Antibody variants against a DUF3006 protein from Halobacillus

The target was a small DUF3006 domain-containing protein from Halobacillus, or possibly one domain of it. Its sequence was: MRYTIDRFENGKAVLLEKGNEFNEKLIPIERMPSHAKEGDLVEPADLGHGKDYQVLEQETAERRKQAKEKLEKLKKKNKKK

The site lay mainly along two stretches of strand and their adjoining loops, where charged and polar side chains surrounded an exposed phenylalanine and a leucine. The binder was an antibody Fv, with a heavy chain (HC) and a light chain (LC), and it started as: VH: QVQLQESGPGLVKPSETLSLTCTVSGFLDEKYIYHWVRQAPGKGLEWLGVIDTSGNAKYNTPFTSRLTISVDTSKNQFSLKLSSVTAADTAVYYCARGRGRSFSHWGQGTLVTVSS VL: EIVLTQSPDFQSVTPKEKVTITCRASQSVELLLHWYQQKPDQSPKLLIKHASILASGIPSRFSGSGSGTDFTLTINSLEAEDAATYYCQQGFSDEKTFGQGTKLEIK

Residues are numbered sequentially along each chain, and those without an HC or LC label belong to the target. Nothing was measured at the bench; both the structures and the effects on binding were computed predictions.

In the starting model, HC side chains gathered around Phe22, while the LC covered Asn23, Glu24 and Leu26. Each variant was compared with its parent, the best design up to that point.

The first variant carried HC G26L, in CDR-H1, and computed binding went down sharply. The backbone of HC Gly26 had formed a hydrogen bond to Asn78, away from the main site. With leucine, the antibody could not be placed reliably on the target. Glycine allows backbone shapes that leucine resists, so the loop may have needed that freedom.

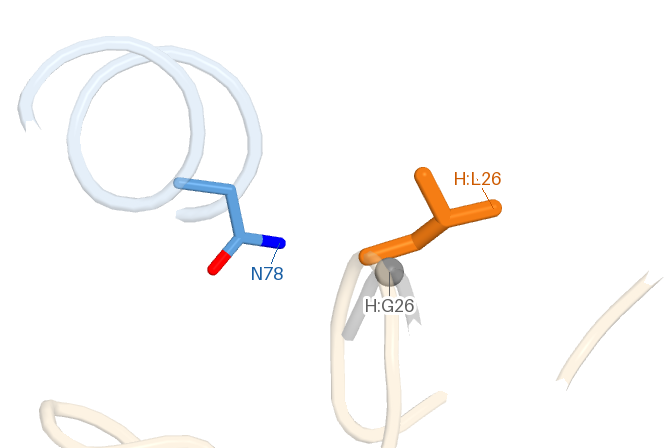
HC G26L near target Asn78, with the old residue in gray, the new one in orange and the target in blue. Throughout, dashed lines are the polar contacts of just the one model drawn; the text counts only contacts that most of the models share.

With LC L31Y, in CDR-L1, computed binding also fell a long way. LC Leu31 had rested against Leu26, a natural pairing of two aliphatic side chains. The variant gave no trustworthy model of the complex, but a larger, more rigid ring may have fitted poorly there.

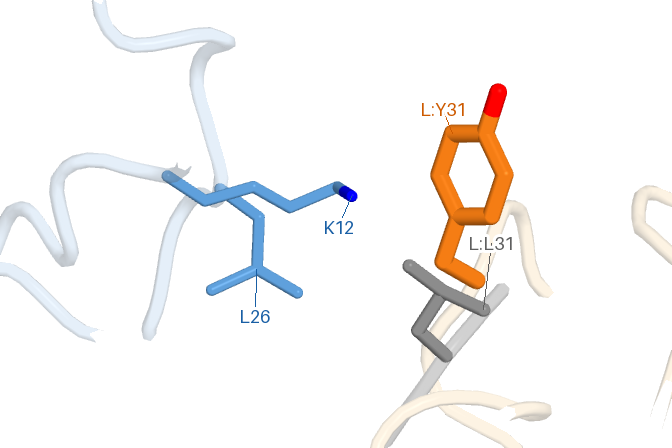
LC L31Y beside target Lys12 and Leu26.

Next came LC F92S, in CDR-L3, with a large drop in computed binding. LC Phe92 had only grazed Asn23, and the serine variant's position was uncertain, so direct contacts did not explain the loss. Perhaps the ring supported the antibody's own loops.

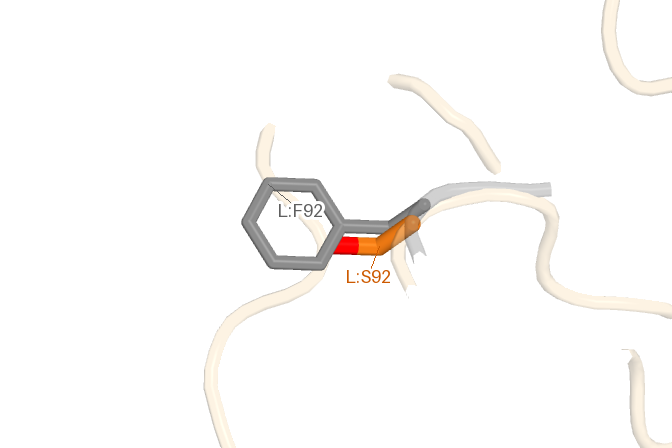
LC F92S overlaid on the parent's pose, with no target residue near enough to draw.

HC N56F and LC I53S were tried together, and computed binding went down. HC Asn56, in CDR-H2, had lain against Phe22, and LC Ile53, in CDR-L2, against Asn10. One mutation added bulk and the other removed it, but no dependable pose emerged, and neither could be blamed separately.

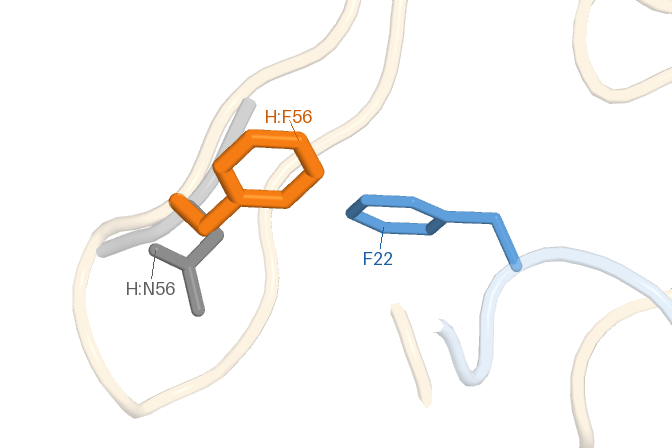
HC N56F overlaid on the parent's pose, beside target Phe22.

LC D94Y, in CDR-L3, sent computed binding far down. LC Asp94 had made a hydrogen bond to Asn23. The new contacts could not be established, though tyrosine holds its polar tip much farther from the backbone and plausibly could not make the same close bond.

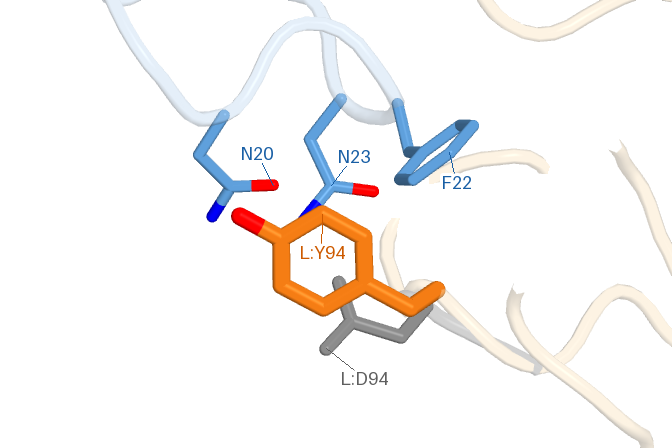
LC D94Y overlaid on the parent's pose, near target Asn20, Phe22 and Asn23.

Pairing HC I51F with LC H50Y lowered computed binding. HC Ile51, in CDR-H2, had hardly reached Phe22, whereas LC His50, in CDR-L2, had hydrogen-bonded to Glu24 and leaned on Leu26. That double role made the histidine the more obvious suspect, but the variant's pose was unreliable and neither mutation was tested alone.

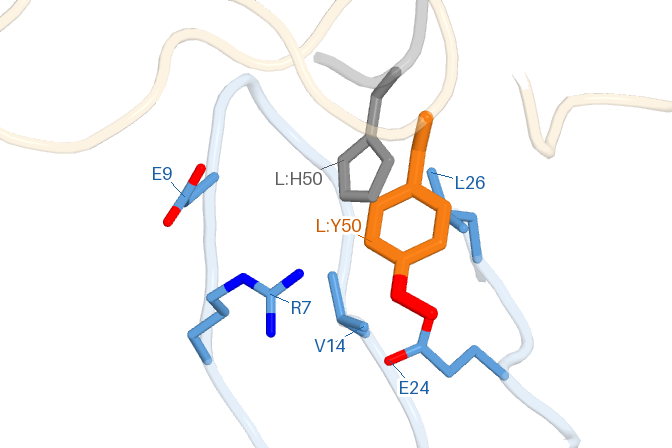
LC H50Y among target Arg7, Glu9, Val14, Glu24 and Leu26.

Under LC D94H, computed binding dropped steeply. The parent's bond to Asn23 was again at stake, and again no convincing complex was modelled. Together with the tyrosine result, this suggested that a ring was a poor fit at this position.

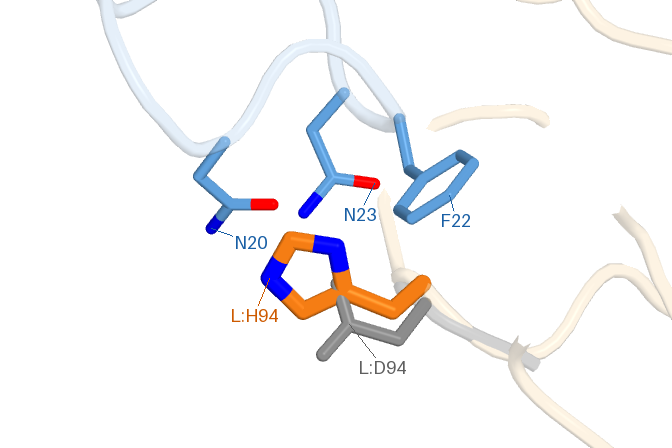
LC D94H overlaid on the parent's pose, near target Asn20, Phe22 and Asn23.

One position earlier in the loop, LC S93Q took computed binding down by a wide margin. LC Ser93 had merely brushed Asn23, and the glutamine variant had no well-defined placement. The contacts offered no explanation for so large an effect.

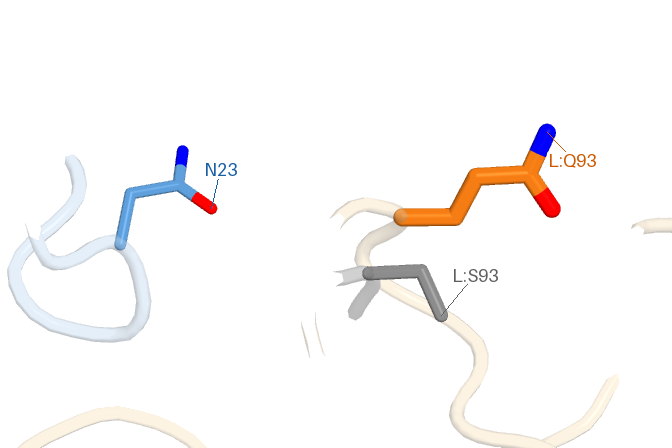
LC S93Q near target Asn23.

With HC D52S, in CDR-H2, computed binding went up. HC Asp52 had sat against Phe22, while the serine lay against Glu21 and hydrogen-bonded to it. The likely reason was that an acid makes a poor neighbor for glutamate, whereas a neutral hydroxyl can donate a hydrogen bond. This variant became the parent.

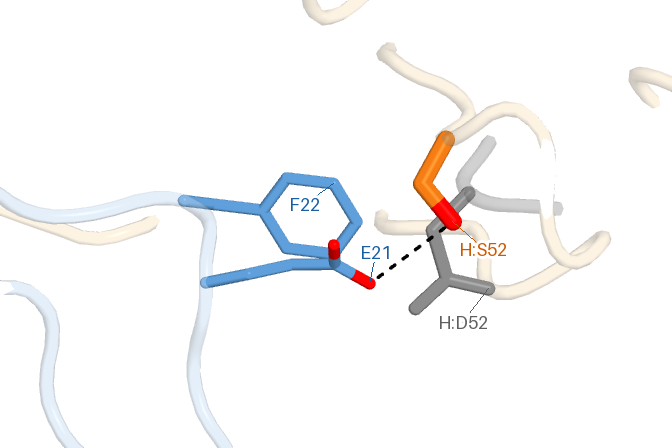
HC D52S beside target Glu21 and Phe22.

The combination of HC S52N and LC I53D left computed binding about level. HC Asn52 kept the hydrogen bond to Glu21 and touched Phe22. LC Asp53 stayed against Asn10, as the isoleucine had, and added a hydrogen bond to it and a salt bridge to Lys12. Such bonds may only repay the cost of shedding water, or the two mutations may have offset each other. Neither was kept.

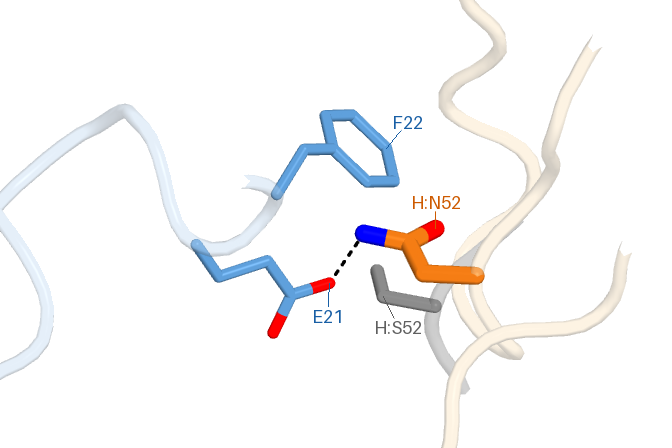
HC S52N beside target Glu21 and Phe22.

LC L31Y was then tried in this parent, and once more computed binding went far down. Here LC Leu31 had only skimmed Lys12 and Leu26, yet the tyrosine variant still could not be placed with confidence. That pointed more toward trouble accommodating tyrosine than toward a vital leucine contact.

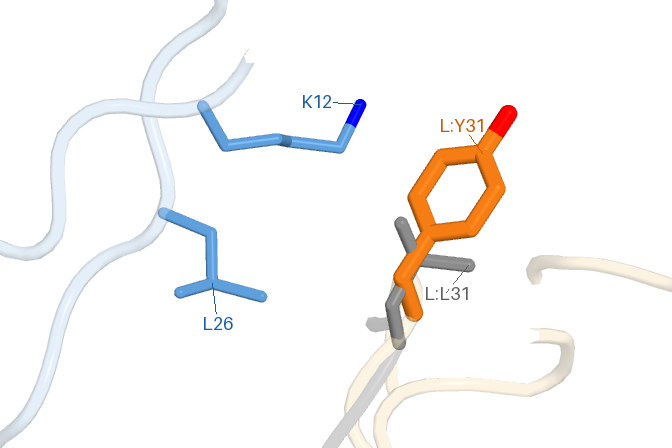
LC L31Y near target Lys12 and Leu26.

HC R101S, in CDR-H3, raised computed binding. The arginine had stretched across Leu16, Phe22, Asn23 and Glu24 and hydrogen-bonded to the backbone of Glu21. The serine concentrated on Glu24, sitting against it and bonding through both backbone and side chain. Those short-range bonds probably suited the site better than a long, flexible residue that had to be held still. The model also put LC Lys49 near the like charge of Arg7, as at the start. The mutation was carried forward.

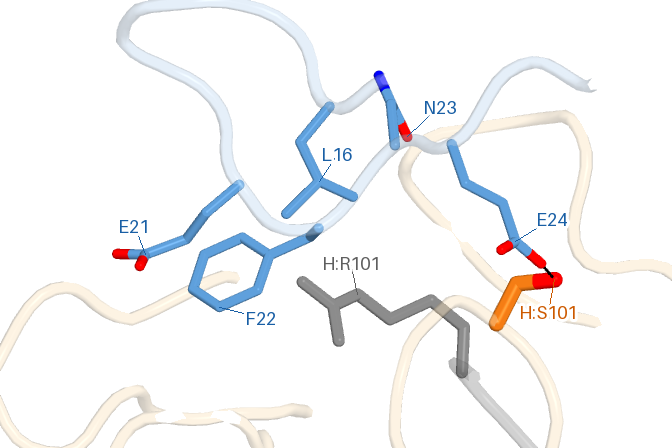
HC R101S with target Leu16, Glu21, Phe22, Asn23 and Glu24.

After HC I33L, in CDR-H1, computed binding was essentially unchanged. The leucine kept the isoleucine's contact with Phe22 and also reached Glu21, while HC Ser52 lost a contact it had been making with Phe22. It looked like an even trade between similar hydrophobic residues, and the parent kept isoleucine.

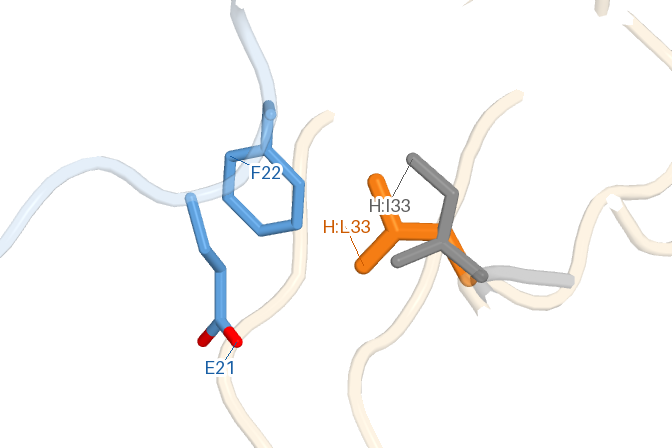
HC I33L beside target Glu21 and Phe22.

LC S93G and LC D94T came as a pair, and computed binding rose. The contacts hardly differed: LC Gly93 still only brushed Asn23, and LC Thr94 hydrogen-bonded to it as the aspartate had. Glycine may have relaxed the loop, or losing a negative charge may have helped near an acidic surface, but the two effects could not be separated. Both mutations passed into the parent.

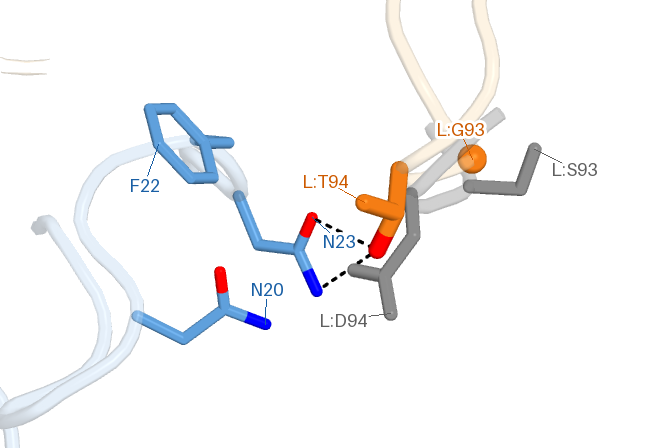
LC D94T and LC S93G near target Asn20, Phe22 and Asn23.

When HC V50M was combined with HC S101E, computed binding went down. HC Met50, in CDR-H2, met Phe22 as the valine had. HC Glu101, however, lost the serine's hydrogen bonds and set a negative charge beside Glu24. Elsewhere, HC Arg99 and LC Lys96 lost their bonds to the target backbone and LC Leu32 drew away from Glu24, although new bonds formed from HC Asn56 to Glu21 and from LC Lys96 to Asn23. Repulsion between the glutamates was the likeliest cause, but the methionine could have contributed. The parent stood.

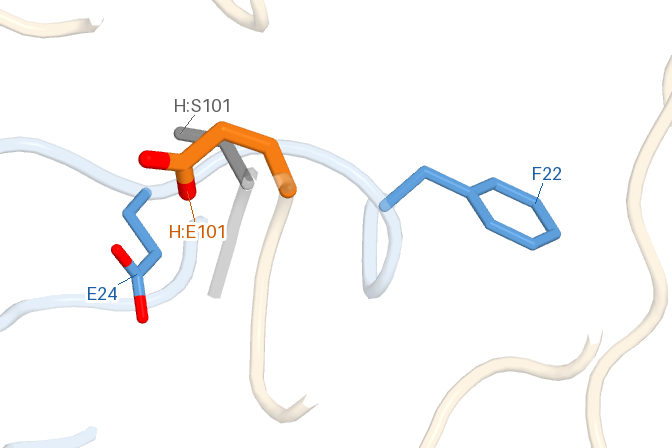
HC S101E beside target Phe22 and Glu24.

With LC G93E, computed binding held steady. Like the glycine, the glutamate scarcely reached Asn23; meanwhile LC Thr94 gained a contact with Phe22 and HC Asn56 lost one. A long side chain was thus tolerated in this parent, so size alone could not explain the earlier glutamine result. Glycine was retained.

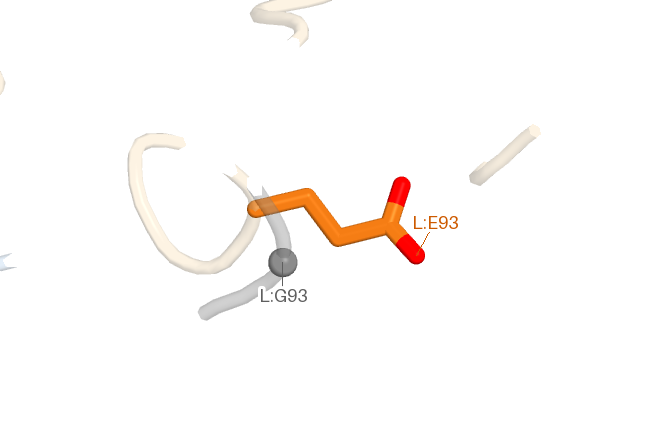
LC G93E, with no target residue near enough to draw.

The best design overall carried HC D52S, HC R101S, LC S93G and LC D94T. Its computed binding was far above that of the start, and its interface was predicted with moderate confidence. Its sequence was: VH: QVQLQESGPGLVKPSETLSLTCTVSGFLDEKYIYHWVRQAPGKGLEWLGVISTSGNAKYNTPFTSRLTISVDTSKNQFSLKLSSVTAADTAVYYCARGRGSSFSHWGQGTLVTVSS VL: EIVLTQSPDFQSVTPKEKVTITCRASQSVELLLHWYQQKPDQSPKLLIKHASILASGIPSRFSGSGSGTDFTLTINSLEAEDAATYYCQQGFGTEKTFGQGTKLEIK

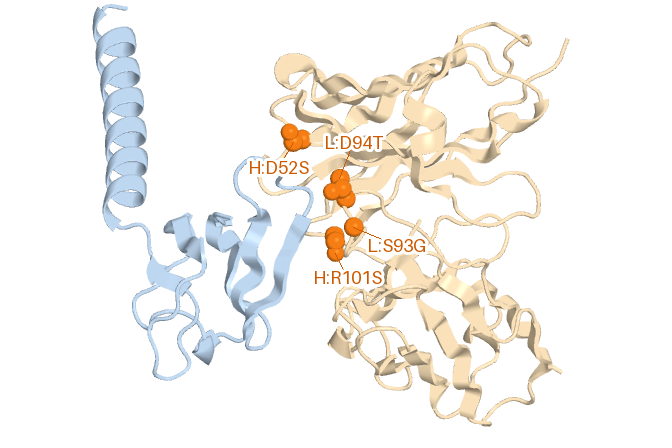
The whole final complex, with the target in pale blue, the binder in pale orange and the side chains that differ from the start as orange spheres.

Taken together, the predictions favored a snug surround for Phe22, with small, neutral hydrogen-bonding residues facing its polar neighbors. HC Ile33, HC Val50, HC Asn56 and HC Lys58 lined the ring, and leucine served equally at HC 33. Glu21 was best met by a neutral donor such as serine at HC 52, and Glu24 by serine at HC 101. Asn23 was met by a short polar residue at LC 94, in the best design threonine with glycine beside it.

Around that center, LC His50 and LC Leu32 spanned Glu24 and Leu26, LC Ile53 covered Asn10, and LC Lys96 held the backbone of Phe22. The positive charges of HC Arg99 and LC Lys49 paired with Asp6 and Glu9. The predictions argued against acids facing Glu21 or Glu24, rings at LC 94 and tyrosine at LC 31. They also favored leaving HC Gly26 and LC Phe92 alone, since even residues with little direct contact were costly to replace.